Biochemist: Which surface of the target, DNA-binding protein HU from Sphingomonadales, does this antibody Fv cover? Here are the starting sequences, numbered sequentially along each chain.

Target: MNKQELIATVADSSGLARGDAVKAVDAVFESITAALKKGDEVRLVGFGTFSVSKRKASTGRNPRTGEPMTIKASSQPKFKPGKLLKDSVN

Starting Fv: VH: EVQLVQSGAEVKKPGSSVKVSCKASGGSFRSYGISWVRQAPGQGLEWMGAIYAFFKVANYAQKFQGRVTITADESTSTAYMELSSLRSEDTAVYYCARNELFGFNIDYWGQGTLVTVSS VL: NFMLTQPHSVSESPGKTVTISCTRSSGSIGSDGVQWYQQRPGSAPTTVIYENNKRSSGVPDRFSGSIDSSSNSASLTISGLKTEDEADYYCQSGEYDPEIFIFGGGTKLTVL

The two are predicted to dock like this:
């Protein structure tokens, strides 16, 4: 299922006009993205949790040269499925 | 207007089972979960489990795992809670309650069903 | 799983203010929302506060909910107490994984 098919399904099941369904679907993804940028989680009980996993800056060694180096802080968005969602697909 | 209407009071013998119904009206049955919460005489509220029509699954409190079965019939917007191997300690008022999807809010409660377990 | 601990009872005179506490044993209070229910004798519970501090429809604004992260507790505050406020009050939250609902032990409010 791609974005166009998702929008069509939302429009059909909700009774929204297609243009309104586009706006709603886009707003959902924009809202999740904005929350993650602030370091917030989006917790949808039973469905799952969108979050950001952070690695702190640290000191390590270049595996090629052996020289000391800084391991850069990084942020990784992730989704952890909830139990109800996992159960529903089994 | 949302309403949750439960089946009537029951008197049961130890070792038997009871099945309580909860008919939901005034909302979309698939948009919410139906939780079951019991209250023994003079005691607090205890969550037993919930059924989610959206996911077509039930979730249970560990204490009741293996003795409770929660089901739903979407065509009648009715949830059911069946508790087996009844003991005198299961004497309580059993409530159904409507909870949101994706959260922990309960917005409406059924009137309660008294189940008395006595010999 | 965490526990929600409430005082067994509280009492206060009409017109005064009472606060009912709800302390979470582990994890952060309020992150998953705290609800408050009123239960009058012989009646089903009704929701008075949801999502920490939001009043349900028809609930007077003298009822309020709050979170104190330093004590890891939620509070229900009732100002301008009336005799009709005499009831049992329950806090409730949930565990996110696995998804379960957790109730406090309840508090009997007496208005003398």
């Amino acid at each position: 299922m791609n974005k166009q098919e998702l929008i069509a399904t939302v429009a059909d099941s909700s009774g929204l006009a297609r243009g309104d369904a586009v706006k709603a679907v886009d707003a959902v993804f924009e809202s999740i993205t904005a929350a993650l940028k602030k370091g917030d989680e989006v917790r949808l009980v039973g469905f799952g949790t969108f979050s950001v996993s952070k690695r702190k800056a640290s000191t390590g060694r270049n595996p090629r040269t052996g020289e000391p180096m800084t391991i850069k802080a990084s942020s990784q968005p992730k989704f952890k499925p909830g139990k109800l969602l996992k159960d529903s697909v089994n | 207007e949302v309403q949750l209407v439960q089946s009537g009071a029951e008197v049961k013998k130890p070792g038997s089972s009871v099945k309580v119904s909860c008919k939901a009206s005034g909302g979309s049955f698939r948009s919410y979960g139906i939780s079951w919460v019991r209250q023994a005489p003079g005691q607090g509220l205890e969550w037993m489990g919930a059924i989610y029509a959206f996911f077509k699954v039930a979730n249970y409190a560990q204490k009741f795992q293996g003795r409770v079965t929660i089901t739903a019939d979407e065509s009648t917007s009715t949830a059911y809670m069946e508790l087996s191997s009844l003991r005198s300690e299961d004497t309580a008022v059993y409530y159904c309650a409507r909870n949101e999807l994706f959260g922990f809010n309960i917005d409406y409660w059924g009137q309660g069903t008294l189940v008395t377990v006595s010999s | 799983n965490f526990m929600l601990t409430q005082p067994h009872s509280v009492s206060e005179s009409p017109g005064k203010t009472v606060t009912i506490s709800c302390t979470r044993s582990s994890g952060s209070i309020g992150s998953d929302g705290v609800q408050w229910y009123q239960q009058r004798p012989g009646s089903a519970p009704t929701t008075v506060i949801y999502e920490n501090n939001k009043r349900s429809s028809g609930v007077p604004d003298r009822f309020s909910g709050s979170i104190d992260s330093s004590s890891n507790s939620a509070s229900l505050t009732i100002s301008g107490l009336k005799t009709e406020d005499e009831a049992d009050y329950y806090c409730q939250s949930g565990e996110y994984d696995p998804e379960i609902f957790i109730f406090g032990g309840g508090t009997k409010l007496t208005v003398l």

Structural biologist: The modelled site takes in the strands and loop from R43 to T49, along with K80, G82 and a helical stretch from K83 to S88. All the structures and binding effects here are computed predictions, not measurements.

Biochemist: What's the verdict on heavy-chain V57→I, in CDR-H2?

Structural biologist: The starting design has no reliable pose, so I can't say what V57 touches. The prediction is unfavourable, with weaker binding. The variant can't be placed either, leaving the cost of the extra carbon unexplained.

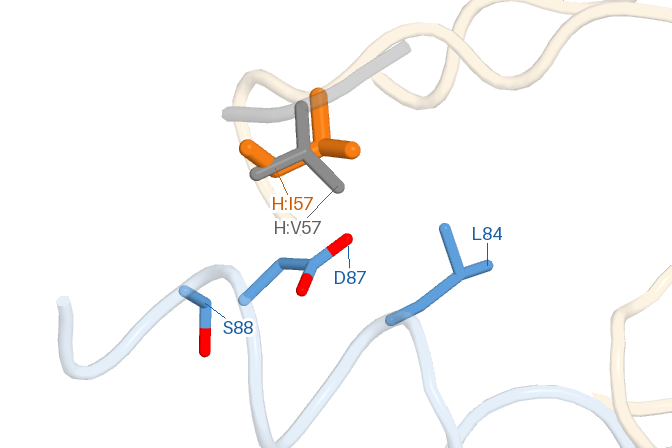
Heavy-chain V57→I near target L84, D87 and S88, with the old side chain gray, the new one orange and target residues blue. The close-ups each come from a single predicted structure, whose polar contacts are dashed; the text counts only contacts that most of the models share.

Biochemist: How does heavy-chain N59→Q / light-chain E99→D stack up against the running best?

Structural biologist: These sit in CDR-H2 and CDR-L3, with unknown starting contacts. The variant is predicted to fall behind. One side chain lengthens and the other shortens, but with no dependable pose I can't blame either.

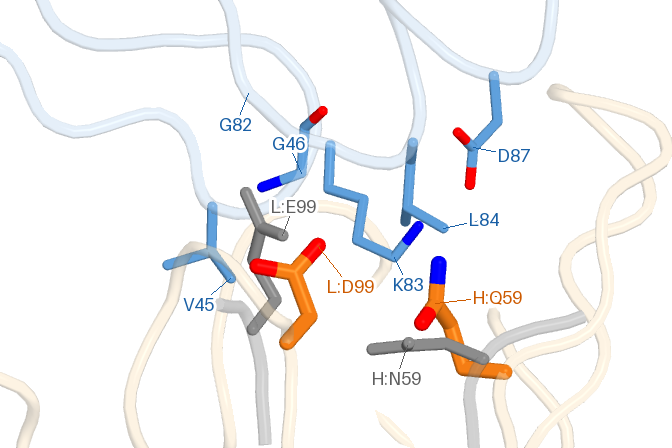
Heavy-chain N59→Q / light-chain E99→D near target V45, G46, K83 and L84.

Biochemist: Characterise the outcome of heavy-chain G103→P, in CDR-H3.

Structural biologist: The glycine's contacts are also unknown. Predicted binding is impaired, and the pose stays uncertain. Proline restricts the backbone and removes its amide hydrogen, which may not suit this loop.

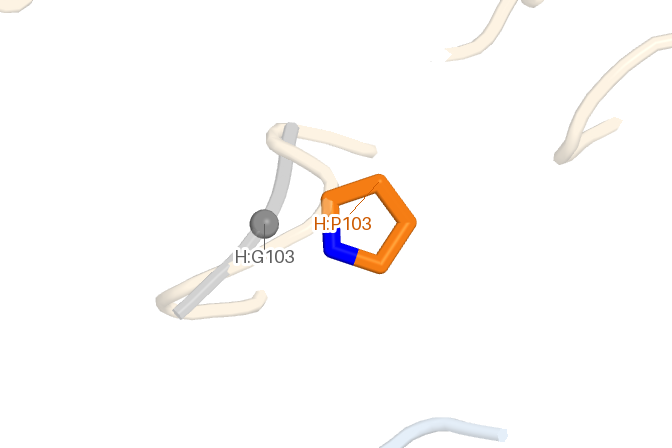
Heavy-chain G103→P, with the old binder laid onto the new pose and no target residue close enough to draw.

Biochemist: Is heavy-chain F102→L / light-chain E99→F worth synthesizing for tighter binding?

Structural biologist: Neither original residue, in CDR-H3 and CDR-L3, has contacts I can trust. No, it is predicted to bind worse. One loop loses a ring while the other trades a charge for one, and without a settled pose the cause is unclear.

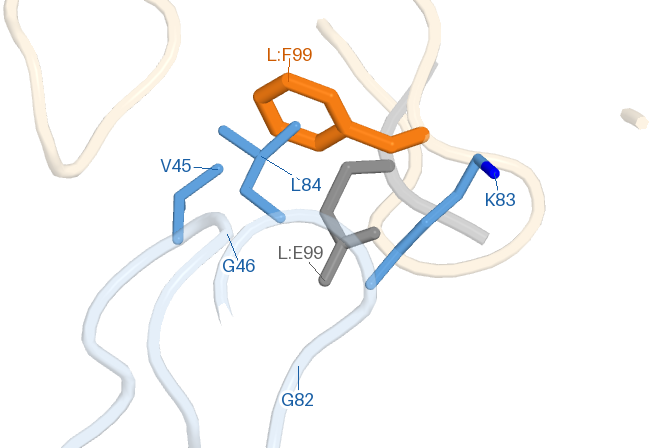
Light-chain E99→F near target V45, G46, K83 and L84.

Biochemist: Does heavy-chain G103→S impair binding?

Structural biologist: This replaces the same unplaced glycine. No, it improves predicted binding and becomes the running best. There is now a credible pose, in which serine only grazes target V45. I infer that it steadies CDR-H3, being less flexible than glycine without proline's constraints.

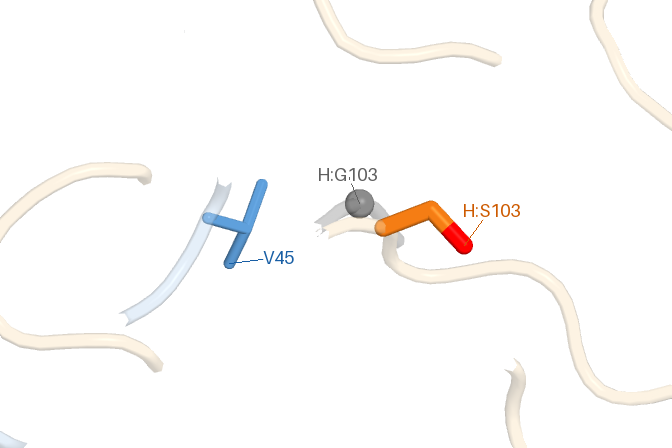
Heavy-chain G103→S beside target V45.

Biochemist: With that serine carried forward, is heavy-chain F102→L / light-chain D32→S deleterious?

Structural biologist: F102 rests against target L44 and F47 and makes a backbone-to-backbone hydrogen bond with V45. D32, in CDR-L1, forms a salt bridge with target R43. Yes, the pair is predicted to be deleterious, and the pose becomes unreliable. Losing the ring, the charge or both could be responsible.

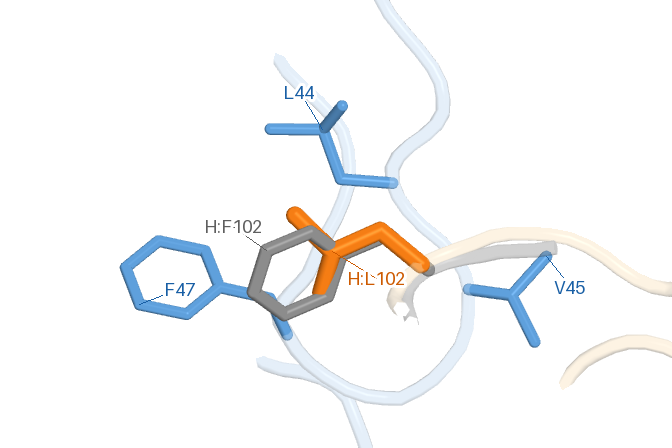
Heavy-chain F102→L beside target L44, V45 and F47.

Biochemist: What's the verdict on heavy-chain F104→I?

Structural biologist: This CDR-H3 ring lies against target V45. The computed result is unfavourable, with weaker binding and no trustworthy pose. Isoleucine is still hydrophobic, so the ring's size or flat shape probably matters.

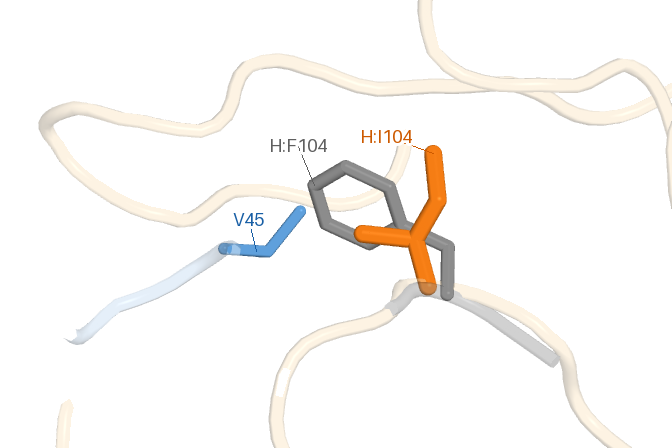
Heavy-chain F104→I beside target V45.

Biochemist: How does light-chain D32→Q compare with the running best?

Structural biologist: D32 pairs with the positive charge of target R43. The variant comes out behind on predicted binding. Glutamine hardly contacts R43, and light-chain E99 loses its hydrogen bond to the target's G46 backbone, although heavy-chain F55 gains contact with G46. The missing salt bridge is the likely cost.

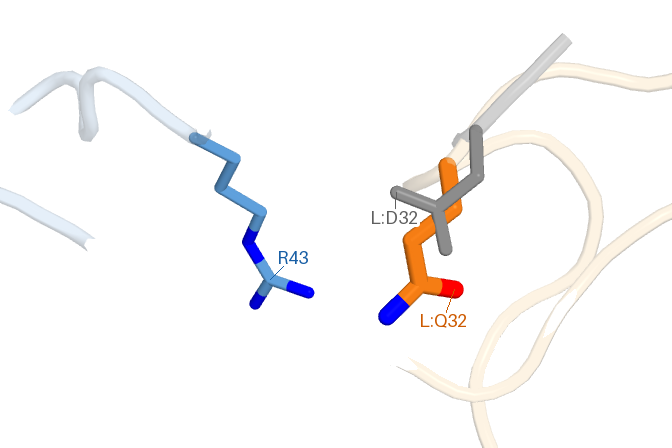
Light-chain D32→Q beside target R43.

Biochemist: How would you characterise light-chain D32→E?

Structural biologist: It starts from that same salt bridge. Predicted binding is essentially unchanged, so aspartate stays. Glutamate keeps the bridge, and light-chain Y96 adds a hydrogen bond to the target's L44 backbone. Either length of acid seems acceptable.

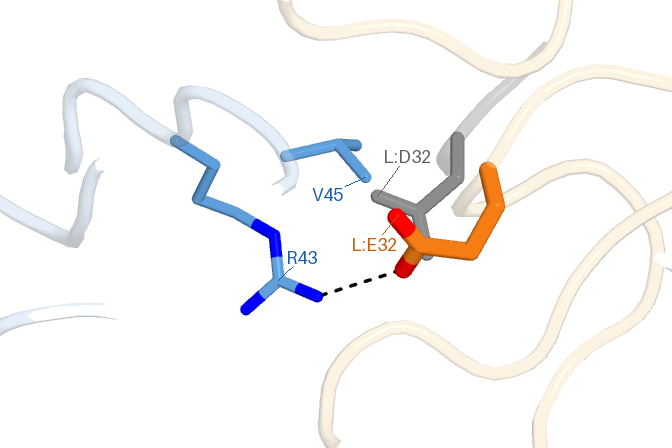
Light-chain D32→E beside target R43 and V45.

Biochemist: Would light-chain D32→N be worth making?

Structural biologist: Here the acid facing target R43 gives way to a neutral amide of similar shape. No, it is expected to bind worse. Asparagine hydrogen-bonds to R43 and heavy-chain F55 picks up target G46, but apparently neither makes up for the charge.

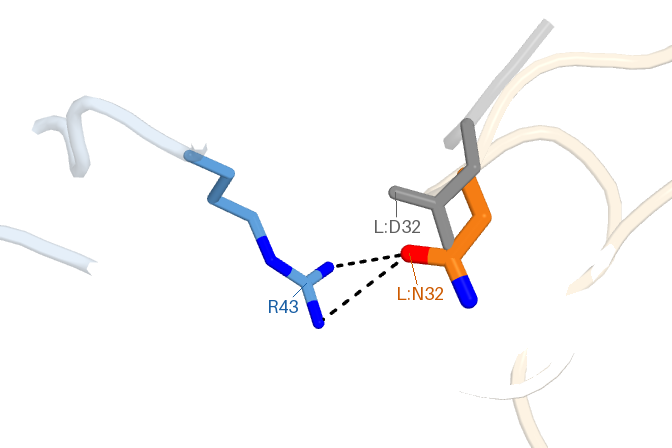
Light-chain D32→N beside target R43.

Biochemist: Does heavy-chain F102→V impair binding?

Structural biologist: F102 supplies the packing against target L44 and F47 and the backbone bond to V45. Yes, predicted binding is severely impaired, and the Fv can no longer be placed with confidence. Valine is probably too small, or poorly shaped, to cover that hydrophobic patch.

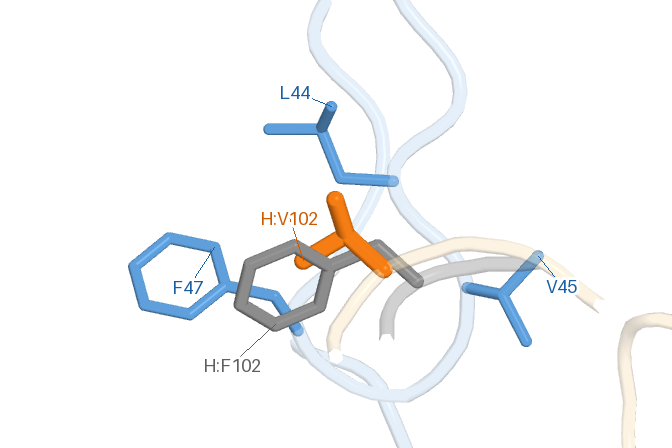
Heavy-chain F102→V beside target L44, V45 and F47.

Biochemist: Is heavy-chain F55→E deleterious?

Structural biologist: F55, in CDR-H2, nestles against target F47, L84, L85 and S88, where strand meets helix. Yes, it is strongly deleterious in the prediction, with no convincing pose. Glutamate would remove the ring's packing and put a charge on a mostly nonpolar surface, which plausibly explains the loss.

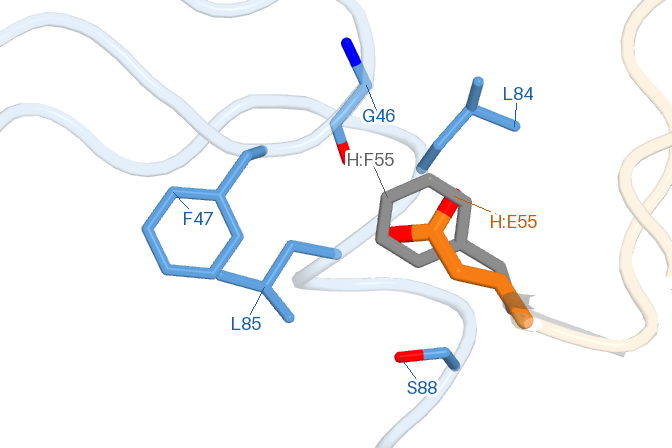
Heavy-chain F55→E near target G46, F47, L84, L85 and S88.

Biochemist: What's the verdict on heavy-chain F55→W / light-chain Y96→F?

Structural biologist: F55 occupies the patch just described. Y96, in CDR-L3, contacts target R43, V45 and T49, and hydrogen-bonds to T49 and the G48 backbone. The verdict is very favourable: predicted binding improves greatly, and both substitutions enter the running best.

W55 keeps target F47, L84 and S88, and gains G46 in place of L85. F96 lies along target R43, L44 and V45, without the tyrosine's hydrogen bonds. Light-chain D97 trades its salt bridge with target K80 for a hydrogen bond to the K83 backbone. The larger indole may fill its patch better, and dropping the hydroxyl may let the other ring resettle, but this trial can't divide the credit.

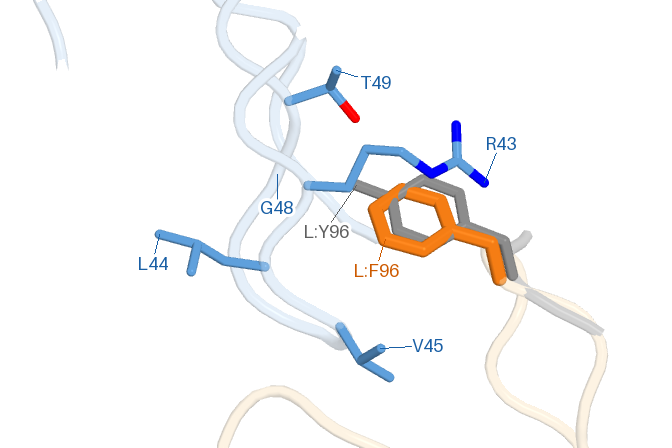
Light-chain Y96→F near target R43, L44, V45, G48 and T49.

Biochemist: How does heavy-chain F102→I stack up against that running best?

Structural biologist: F102 still contacts target L44 and F47 and bonds to the V45 backbone. The variant is predicted to fall far behind. Isoleucine touches both hydrophobic residues, but the backbone hydrogen bond is gone. Like valine, it branches close to the main chain, which may disturb that pairing.

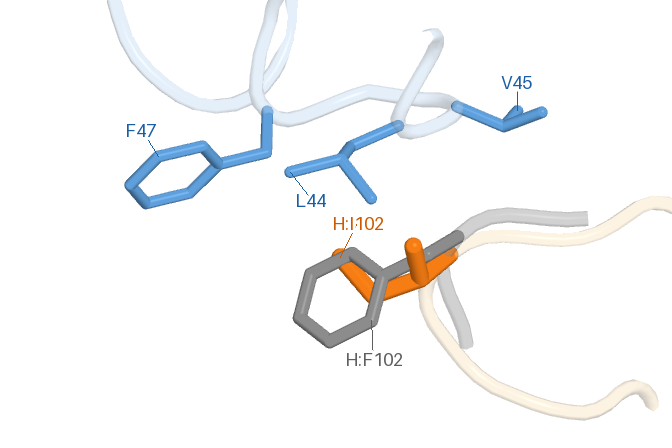
Heavy-chain F102→I beside target L44, V45 and F47.

Biochemist: Characterise the outcome of light-chain G33→P.

Structural biologist: This CDR-L1 glycine makes no persistent contact with the target. Modelled binding is about the same, so glycine stays. Proline has no lasting contact either, which may be why it is tolerated. Heavy-chain W55 gains target L85 and light-chain E99 bonds to the target's K83 backbone, with no clear benefit.

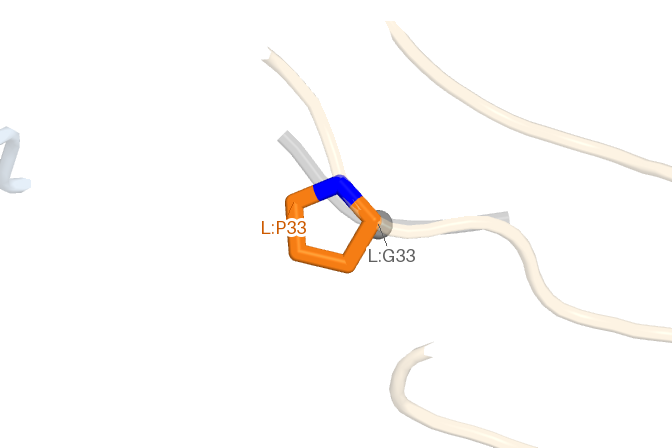
Light-chain G33→P, with no target residue close enough to draw.

Biochemist: Is light-chain P98→E worth synthesizing?

Structural biologist: P98, in CDR-L3, leans on target K83. Yes, likely worth it: predicted binding improves, and it joins the running best. Glutamate itself only brushes K83. However, heavy-chain N59 now hydrogen-bonds to that lysine, and light-chain E99 packs against it and bonds to its backbone, while light-chain D97 loses its bond there. Removing proline may let the loop rearrange, and negative charge near lysine may also help.

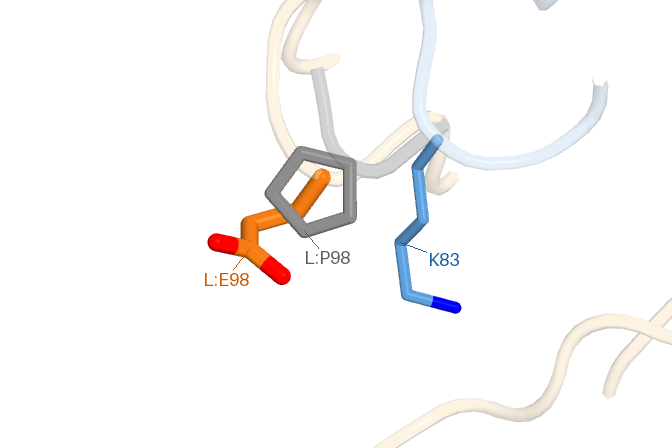
Light-chain P98→E beside target K83.

Biochemist: Does heavy-chain S103→D / light-chain D32→I impair binding?

Structural biologist: S103 skims target V45, and D32 holds the salt bridge to target R43. Yes, computed binding is impaired. The new aspartate still only skims V45, and isoleucine scarcely meets R43. Losing the bridge fits the other neutral replacements of D32, though the heavy-chain substitution could contribute.

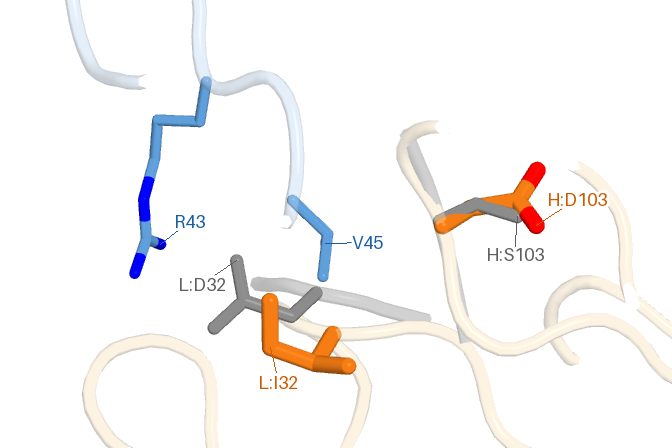
Heavy-chain S103→D / light-chain D32→I near target R43 and V45.

Biochemist: Which design ranks best overall?

Structural biologist: The one carrying heavy-chain G103→S / F55→W and light-chain Y96→F / P98→E. Its predicted binding is far better than the start's, and the modelled interface is moderately confident.

Its sequence: VH: EVQLVQSGAEVKKPGSSVKVSCKASGGSFRSYGISWVRQAPGQGLEWMGAIYAFWKVANYAQKFQGRVTITADESTSTAYMELSSLRSEDTAVYYCARNELFSFNIDYWGQGTLVTVSS VL: NFMLTQPHSVSESPGKTVTISCTRSSGSIGSDGVQWYQQRPGSAPTTVIYENNKRSSGVPDRFSGSIDSSSNSASLTISGLKTEDEADYYCQSGEFDEEIFIFGGGTKLTVL

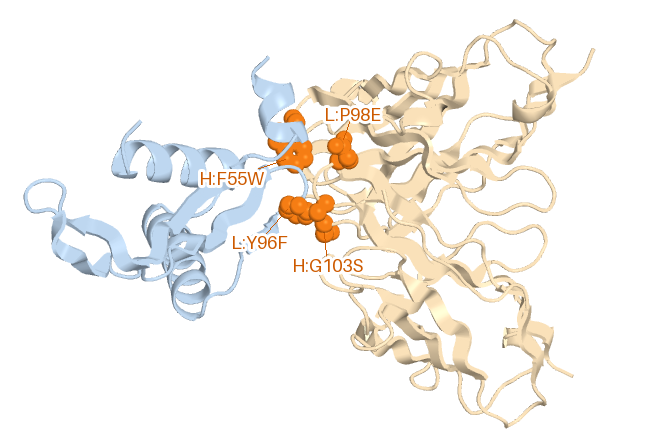
The whole final complex, with the target pale blue, the binder pale orange and side chains that differ from the start as orange spheres.

Biochemist: So what does this target want from a binder?

Structural biologist: The predictions favour aromatic rings over its hydrophobic surface: heavy-chain W55 against target G46, F47, L84 and S88; heavy-chain F102 against L44 and F47, with its backbone bonded to V45; heavy-chain F104 on V45; and light-chain F96 along R43 to V45. Heavy-chain Y52 and V57 add cover on the helix around target L84.

Among the polar contacts, they favour an acid at light-chain position 32 for target R43, heavy-chain N59 bonding to target K83, and light-chain E99 bonding to the target backbone at G46, K83 and L84. Serine at heavy-chain 103 and glutamate at light-chain 98 are preferred despite little contact, perhaps through loop shape.

They argue against neutralising light-chain D32, putting an acid at heavy-chain 55 or proline at heavy-chain 103, and exchanging the CDR-H3 phenylalanines for branched aliphatic side chains.